The surface in question is a mostly helical face of a tetratricopeptide repeat protein from Planctomycetota, and the binder covering it is a nanobody. The face mixes a greasy patch with acidic and basic side chains, so a binder has to satisfy both. Everything said here about structure or binding is computed, not measured in a laboratory. Each chain is numbered sequentially from its first residue, not by an antibody scheme.

Target sequence: MRGDLQWHKTELAAREANGRGDRELAIQLMAQAVTEARDPSLPWHELQSALAGSALFHEHVTFDFALAMAHYRESHEILSSNIGADARESVSFAECMAECAAKLLDDSD

Starting nanobody: QVQLQESGGGLVQAGGSLRVSCAASGRTSIRYDVAWFRQAPGKEREFLAAMLRFGRTHYGDSVRGRFTISRDYAKNSVDLQLDGLRPEDTAVYYCAATSSFGDFESEENYDYWGQGTQVTVSS

Here is the predicted structure of the unmutated complex.
């Protein structure tokens, strides 16, 4: 069941905090959700999904493009190692990473 | 900016199926969460399903098991397969998109909306 895992509940709480403007709490909860998803007993796609969500959050909410890229990169490595780098989902993910990398370069301004 | 256009609505008998499509301008699979809502006359908009960036999906309780959201990469569309239709499913079906990171079940989360497609289920 989606939402039964602890990291799912924590991520939902991060989304709710962000929606009401509590950015500091949203940042803390997103980091906590990623930490919880690193539980090695979970299927590989749980951590992959948590990292992707954190990367999106930092790319679009906090504008911490370096952290966003770090989490995109780790998520992409997990995805590619499990379904192959040429799979449609892996290619789409890599395109998102390239856009974030461009933002990171522009942010050096 | 994204422009959304729904299609695929129509008249169908109870128990039947329809597929509604949300065609989008631009690259929605990596930039936008996309959701389907519906609104029957005199009622508030109801969340049906969401296709989040990178493919996570969520369903509203009233449609779980009957409706399936999917992405057609060739058409750059997010489609909703409507199975087991009932007269109470009669509504205008809307797709919506956002680049924000909020509550994907809330209509206030979404910045871009299509014009809607009518689905009518006869008894």

The greasy patch includes the target's Leu56, Phe57, Val61, Phe93 and Cys96. Around it lie the target's Glu11, Arg15, Glu95 and Glu99. The starting nanobody, the first baseline, reaches them mainly through its three binding loops, CDR1, CDR2 and CDR3.

## F101M and F104G

What happens when two CDR3 aromatics are replaced, F101M and F104G? In the baseline, the binder's Phe101 nestles against the target's Arg15, Met30, Phe57 and Val61, and its backbone hydrogen-bonds to Asn18. Phe104 rests on Arg15.

This variant is predicted to bind worse, so the baseline stays. Met101 keeps the backbone bond and much of the greasy contact, but Gly104 hardly meets Arg15. Glycine has no side chain to cover that residue, which may be part of the cost.

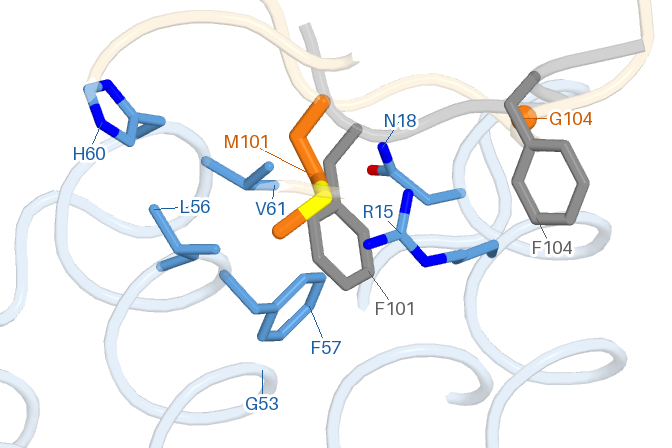
F101M and F104G near the target's Arg15, Asn18, Leu56, Phe57 and Val61, with the old side chains gray, the new ones orange and the target's residues blue. In every panel, a dashed line is a polar contact in that particular model; some don't hold up in repeat predictions, and the text doesn't count them.

## R31Y, D33E and F54Q

Can the baseline take R31Y and D33E in CDR1 together with F54Q in CDR2? The binder's Arg31 forms a salt bridge with the target's Glu99, Asp33 lies at the edge of Arg15, and Phe54 is buried among Ala52, Leu56, Tyr72, Phe93 and Cys96.

The variant is predicted to diminish binding severely, and the baseline is kept. The model settles on no reliable placement, so there are no new contacts to read. Putting a polar glutamine into a greasy pocket is a plausible contributor.

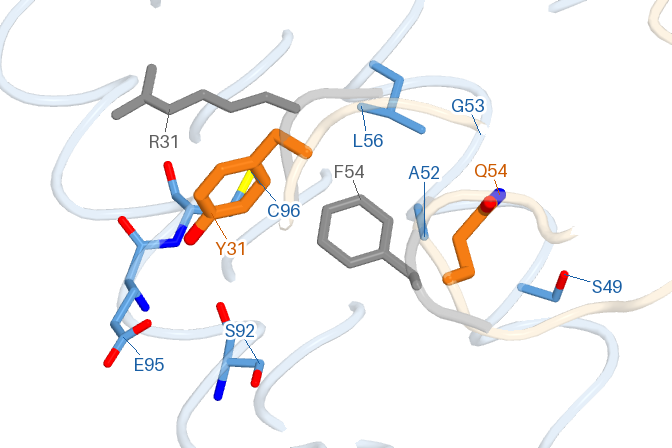
R31Y and F54Q, laid onto the earlier design's pose, near the target's Ala52, Leu56, Ser92, Glu95 and Cys96.

## F54L and F101P

What if both large CDR2 and CDR3 aromatics shrink, through F54L and F101P? Phe54 fills the pocket around the target's Leu56 and Phe93, while Phe101 covers Arg15, Met30, Phe57 and Val61 and bonds to Asn18 through its backbone.

Expected to be a far weaker binder, this variant is set aside. Again the model gives no dependable pose. Both substitutions remove aromatic bulk from the greasy patch, a likely loss, though the two can't be separated.

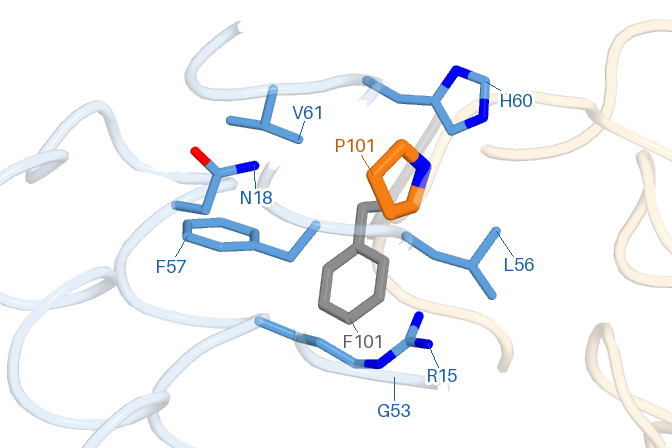
F101P near the target's Arg15, Asn18, Leu56, Phe57 and Val61.

## R56H

How does R56H, a single CDR2 substitution, fare? The binder's Arg56 has a salt bridge with the target's Glu11 but also sits near Arg15, which carries the same charge.

Predicted binding is essentially unchanged, and the baseline is not replaced. His56 hydrogen-bonds to Glu11 and adds contact with Trp7 and Ser49, while the binder's neighboring His58 reaches His8. These gains may roughly offset the lost salt bridge.

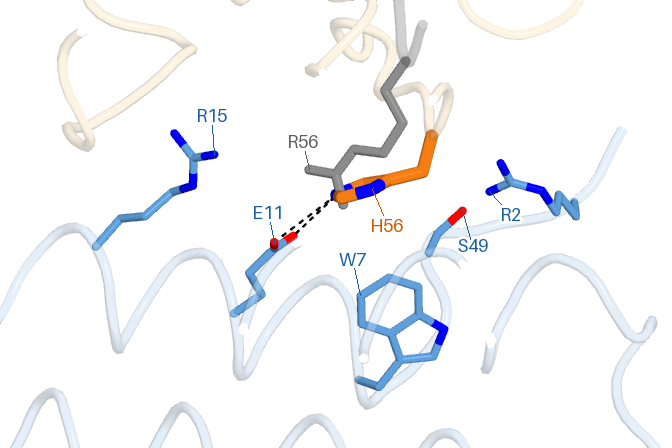
R56H near the target's Trp7, Glu11, Arg15 and Ser49.

## R27Y, R53L and R56E

Now three arginines change at once: R27Y, R53L and R56E. What follows? In the baseline, Arg27 pairs with the target's Glu95, Arg53 lies against Leu56, and Arg56 pairs with Glu11.

The variant is predicted to bind far worse, and the baseline holds. No trustworthy pose emerges. One probable problem is charge: glutamate at position 56 would face the target's acidic Glu11.

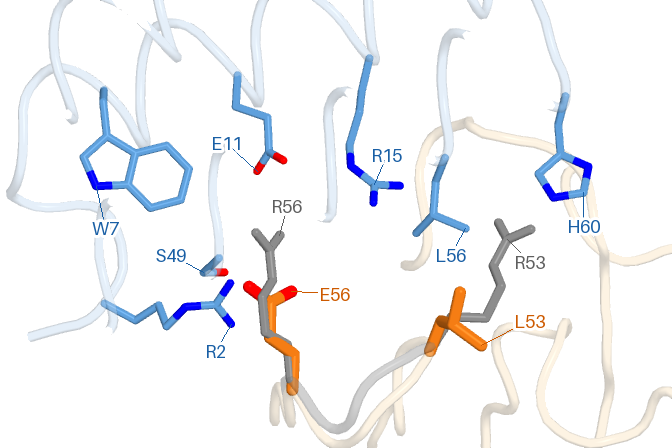
R53L and R56E, laid onto the earlier design's pose, near the target's Glu11, Arg15, Ser49 and Leu56.

## I30S and R56H

Does R56H behave differently alongside I30S in CDR1? The binder's Ile30 touches the target's Ser92, Glu95 and Cys96; Arg56 still has its salt bridge with Glu11.

This pair is expected to be a stronger binder and becomes the baseline. His56 makes the same contacts as when tested alone, and His58 again meets His8. Ser30 only grazes Cys96. Phe101 gains His60 but gives up Arg15 and Met30, and Asp103 now touches Glu16. Since R56H alone changes little, the gain depends on I30S or on the pairing, but the contacts don't show why.

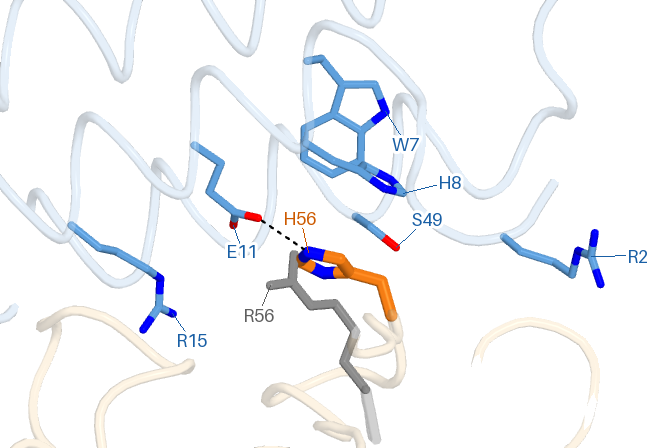
R56H near the target's Trp7, His8, Glu11, Arg15 and Ser49.

## R53P, G55S and E105L

What do R53P and G55S in CDR2, with E105L in CDR3, do to the new baseline? Arg53 touches the target's Leu56 but crowds the like-charged Arg15. Gly55 has no lasting contact, and Glu105 only brushes Leu12.

The trio is predicted to boost binding, and all three substitutions carry forward. Pro53 keeps Leu56, while Ser55 and Leu105 make only light contact with Ser49 and Leu12. Elsewhere, the binder's Leu52 reaches Arg15, Tyr73 reaches Ser92, and the backbone of Ser100 bonds to Asn18. Relief of the arginine-arginine repulsion may help, but no substitution is isolated.

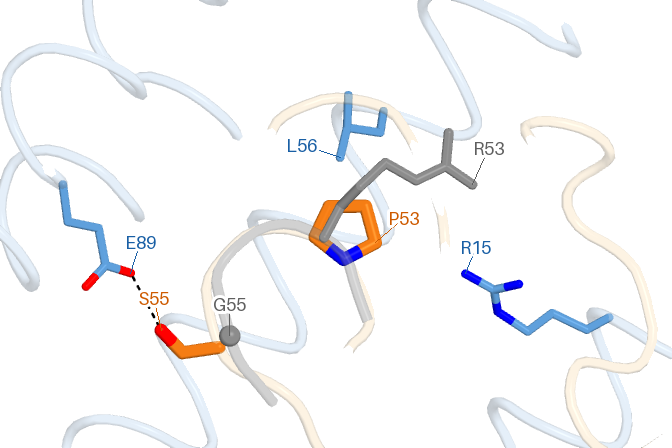
R53P and G55S near the target's Arg15, Leu56 and Glu89.

## H58Y

What does H58Y do on its own? In the current baseline, the binder's His58 has no lasting contact with the target.

The variant is predicted to bind better and is the next baseline. Tyr58 lies against the target's His8, hydrogen-bonds to that residue's backbone, and also bonds to Glu11. His56 shifts its hydrogen bond from Glu11 to His8, and the Ser100 bond to Asn18 is lost. Here the gain belongs to one substitution, and tyrosine's ring and polar hydroxyl probably account for it.

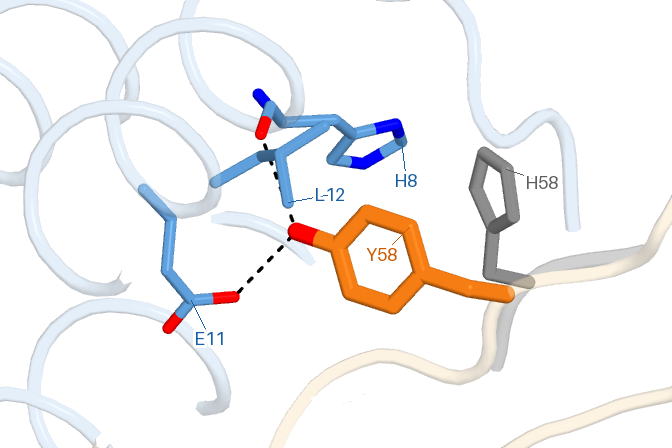
H58Y near the target's His8, Glu11 and Leu12.

## F54V, F101Q and G102I

Could F54V, F101Q and G102I be tolerated together? Phe54 now touches the target's Glu89, Ser92, Phe93 and Cys96. Phe101 covers Leu56, Phe57, His60 and Val61 and keeps its backbone bond to Asn18, while the backbone of Gly102 bonds to Arg15.

Binding is predicted to drop sharply, so the baseline remains. Val54 retains only Phe93. Gln101 gains a hydrogen bond to Arg15 but loses His60, and Ile102 adds Asn18 and Gly19 while keeping its backbone bond. Valine's smaller size probably explains the thinner contact at position 54; the trio leaves each share of the loss unknown.

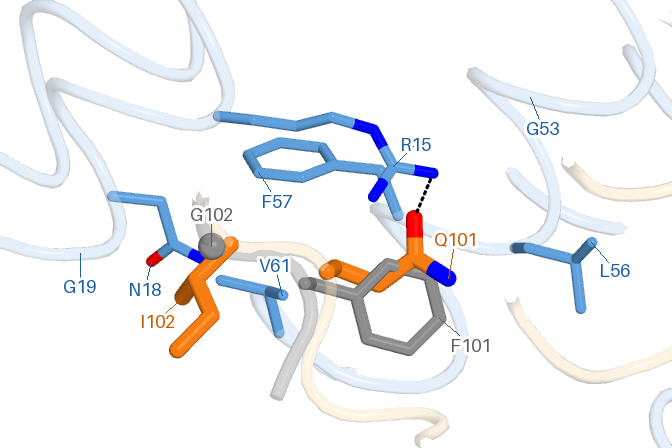
F101Q and G102I near the target's Arg15, Asn18, Gly19, Leu56 and Phe57.

## F54G and S55G

What if the tip of CDR2 loses its side chains, through F54G and S55G? Phe54 fills the pocket around the target's Phe93, and Ser55 now hydrogen-bonds to Glu11 and to the backbone of Ser49.

This variant is expected to be a much weaker binder and is dropped. Gly54 offers just a backbone bond to Ser49, and Gly55 merely skims that residue. Nearby, His56 loses Trp7 and Tyr58 loses its contact with His8. A new salt bridge from the binder's Arg31 to Glu59 doesn't compensate. Missing side chains are the likely cause.

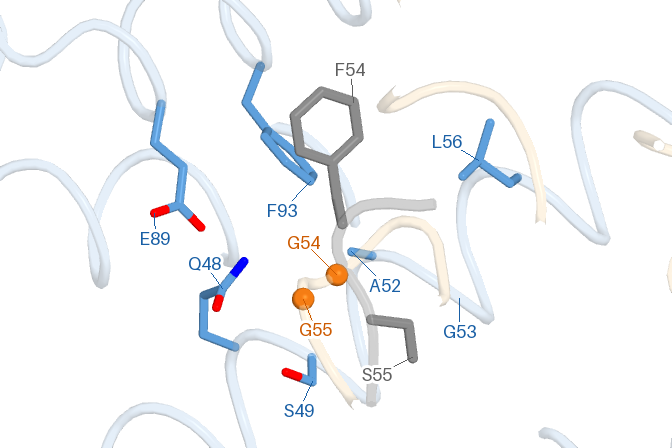
F54G and S55G near the target's Ser49, Ala52, Leu56, Glu89 and Phe93.

## P53S, Y58H and G102L

How do P53S, Y58H and G102L act together? Pro53 rests on the target's Leu56, Tyr58 engages His8 and Glu11, and Gly102 bonds to Arg15 through its backbone.

The variant is predicted to bind worse, and the baseline is unchanged. His58 has no lasting contact, and Ser53 only skirts Ala52 and Leu56. Leu102 keeps the backbone bond and adds Asn18, yet Phe101 loses Leu56 and His60. Losing the tyrosine is a likely contributor, given how H58Y behaves alone.

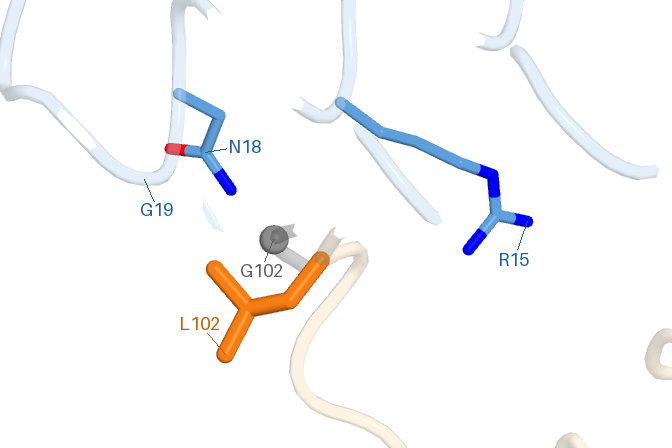
G102L near the target's Arg15, Asn18 and Gly19.

## F54V, S55H and L105W

What comes of F54V and S55H combined with L105W? Phe54 occupies its pocket, Ser55 bonds to the target's Glu11 and the Ser49 backbone, and Leu105 now sits firmly on Leu12.

A large predicted loss of binding follows, and the baseline survives. All three new side chains make only glancing contact, and Tyr58 loses His8. Histidine may be too bulky where serine fits, though the other two substitutions could matter as much.

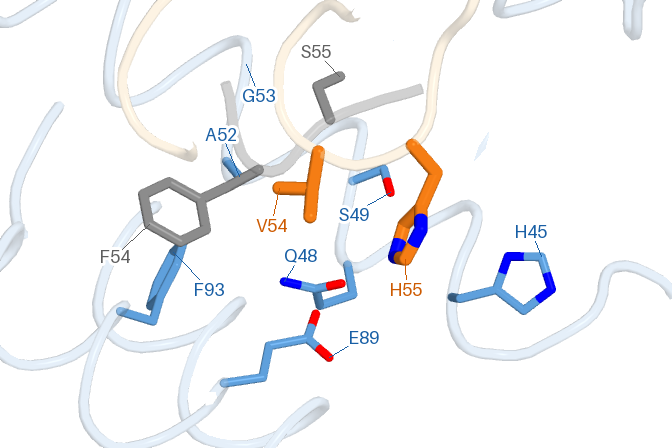
F54V and S55H near the target's His45, Gln48, Ser49, Glu89 and Phe93.

## P53Y and L105F

Would more aromatic surface help, through P53Y and L105F? Pro53 touches the target's Leu56, and Leu105 touches Leu12.

The variant is predicted to bind far worse and goes no further. Tyr53 does gain contact, meeting Ala52, Leu56 and Tyr72, and Phe105 stays on Leu12. However, His56 and Tyr58 lose their hydrogen bonds to His8, and Phe101 loses His60. The added bulk may disturb these neighbors.

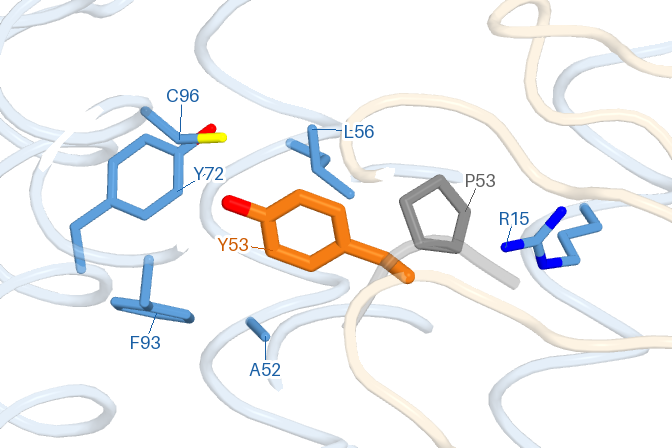
P53Y near the target's Ala52, Leu56, Tyr72, Phe93 and Cys96.

## S30G, R31N and S55T

What do S30G, R31N and S55T bring? Ser30 grazes the target's Cys96, Arg31 touches His60 and pairs with Glu99, and Ser55 bonds to Glu11 and the Ser49 backbone.

Together they are predicted to boost binding, and they form the new baseline. Thr55 keeps both hydrogen bonds and adds contact with Glu11 and Gly53, plausibly through its extra methyl group. Asn31 keeps His60 without the salt bridge, and Gly30 stays peripheral. Phe54 regains Leu56, and the binder's Arg64 bonds to the Arg2 backbone, while Gly102 loses its bond to Arg15. The individual contributions remain unresolved.

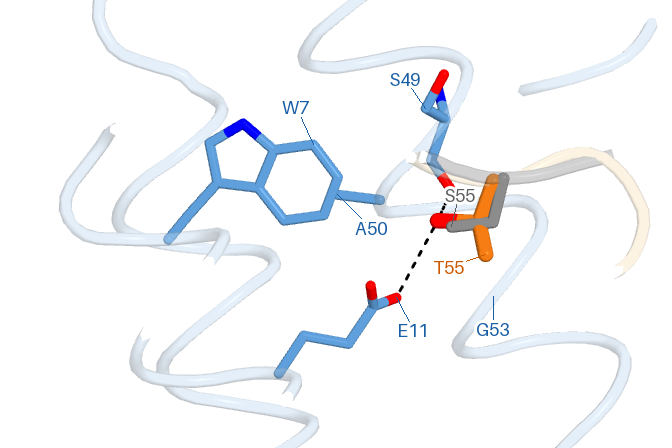
S55T near the target's Trp7, Glu11, Ser49, Ala50 and Gly53.

## G30I, F54Y and F104Y

Is a hydroxyl welcome on two of the aromatics, in F54Y and F104Y, with G30I alongside? Phe54 touches the target's Leu56, Glu89, Ser92, Phe93 and Cys96; Phe104 covers Leu12 and Arg15; Gly30 is peripheral.

Predicted binding falls heavily, leaving the baseline in place. Tyr104 keeps both contacts and Ile30 remains marginal, but Tyr54 loses Glu89, Ser92 and Cys96, and Thr55 loses both hydrogen bonds. Tyrosine's polar hydroxyl may suit the greasy pocket poorly.

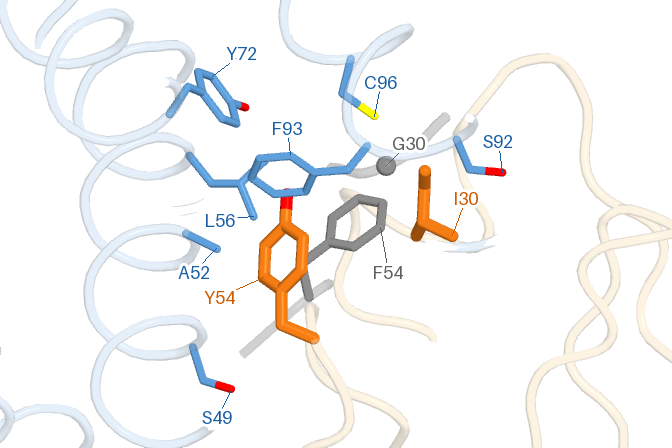
G30I and F54Y near the target's Ser49, Leu56, Ser92, Phe93 and Cys96.

## F54G, T55G and H56G

What remains if three neighboring CDR2 residues become glycine: F54G, T55G and H56G? Phe54 fills its pocket, Thr55 bonds to the target's Glu11 and the Ser49 backbone, and His56 engages Trp7 and His8.

This is expected to be a far weaker binder, and the baseline stands. The whole nanobody shifts on the target, Gly54 and Gly55 make only fleeting contact, and Gly56 makes none that lasts. Removing three contacting side chains at once probably costs the loop its grip.

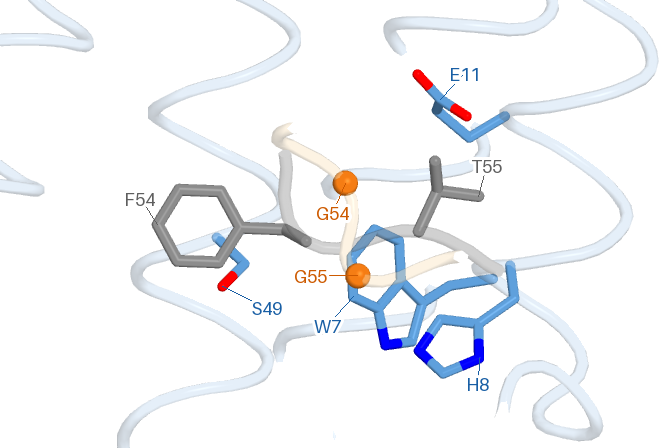
F54G and T55G near the target's Trp7, His8, Glu11 and Ser49, with the old binder laid onto the new pose.

## L52W

Can L52W, tested alone, improve on a leucine that rests against the target's Arg15?

The variant is predicted to bind much worse, so Leu52 is retained. Trp52 still touches Arg15, but Phe54 loses Leu56, and Thr55 loses Gly53 and its hydrogen bond to Glu11. The larger side chain may push the loop out of place.

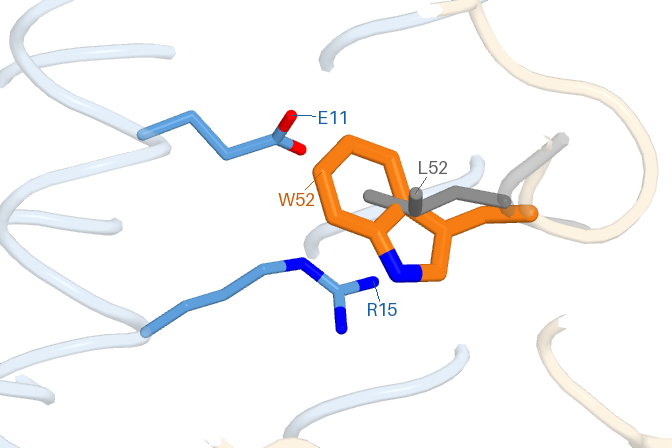
L52W near the target's Glu11 and Arg15.

## N31T and L52E

What if L52E offers Arg15 an opposite charge, with N31T in CDR1? Leu52 rests on that arginine, and Asn31 touches the target's His60.

Binding is again predicted to diminish greatly, and the baseline is retained. Glu52 does form the salt bridge with Arg15, but it also lies near the like-charged Glu11, a probable penalty. Thr31 trades His60 for Leu56 and Cys96, while Phe54 and Thr55 lose the same contacts as with L52W.

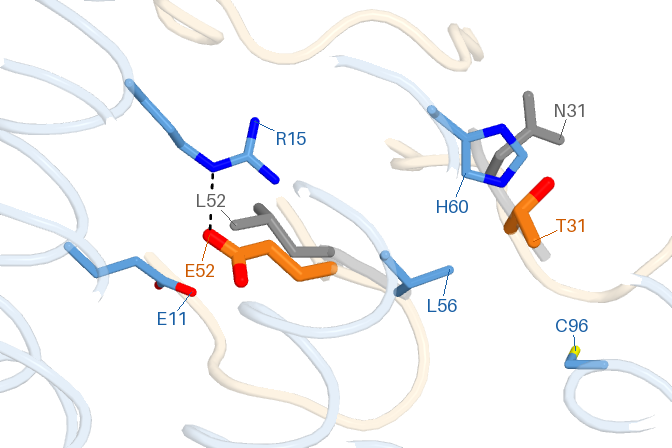
N31T and L52E near the target's Glu11, Arg15, Leu56, His60 and Cys96.

## What this target wants from a binder

The best design overall is the variant with S30G, R31N and S55T, built on the earlier gains. It is predicted to bind far better than the starting nanobody.

Final nanobody: QVQLQESGGGLVQAGGSLRVSCAASGRTSGNYDVAWFRQAPGKEREFLAAMLPFTHTYYGDSVRGRFTISRDYAKNSVDLQLDGLRPEDTAVYYCAATSSFGDFLSEENYDYWGQGTQVTVSS

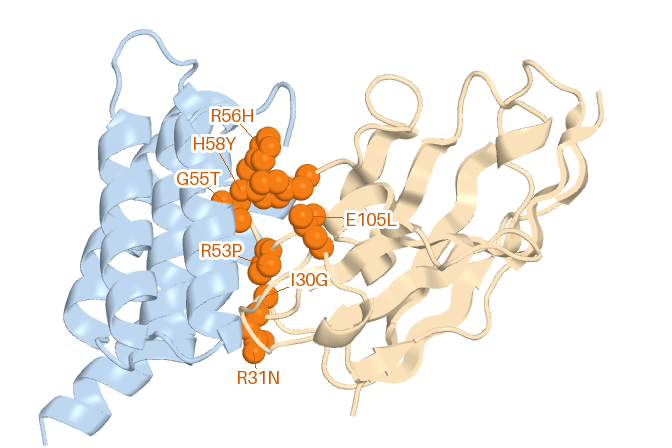
The whole final complex, with the target pale blue, the binder pale orange, and the side chains that differ from the start as orange spheres.

The predictions favor a large, purely greasy aromatic at binder position 54, set against the target's Leu56, Phe93 and Cys96. Every variant that replaces Phe54 is predicted to be far weaker, though always with other substitutions present. Phe101, over Leu56, Phe57 and Val61, follows the same pattern with smaller or polar replacements, under the same caution.

Beside them, position 55 appears to want a small side chain with a hydroxyl, serine or threonine, to bond with Glu11 and the Ser49 backbone; glycine and histidine appear only in poorer variants once that bonding is in place. Position 58 favors tyrosine against His8 and Glu11, one of the few lessons resting on a single substitution. At position 56, histidine does about as well as arginine by itself, while glutamate and glycine appear only in much weaker combinations.

Leu52 is best left alone: tryptophan by itself is predicted to cost a great deal, and glutamate fails in combination despite its salt bridge. Compact Pro53 looks preferable to serine or tyrosine, and leucine suits position 105 better than larger aromatics, though none of these is tested alone. Position 30 tolerates small residues with little contact.

Above all, the predictions warn against judging a substitution by its own new contacts. Tyr53, Trp52 and Glu52 all touch the target, yet their variants lose contacts at neighboring positions and are predicted to bind far worse.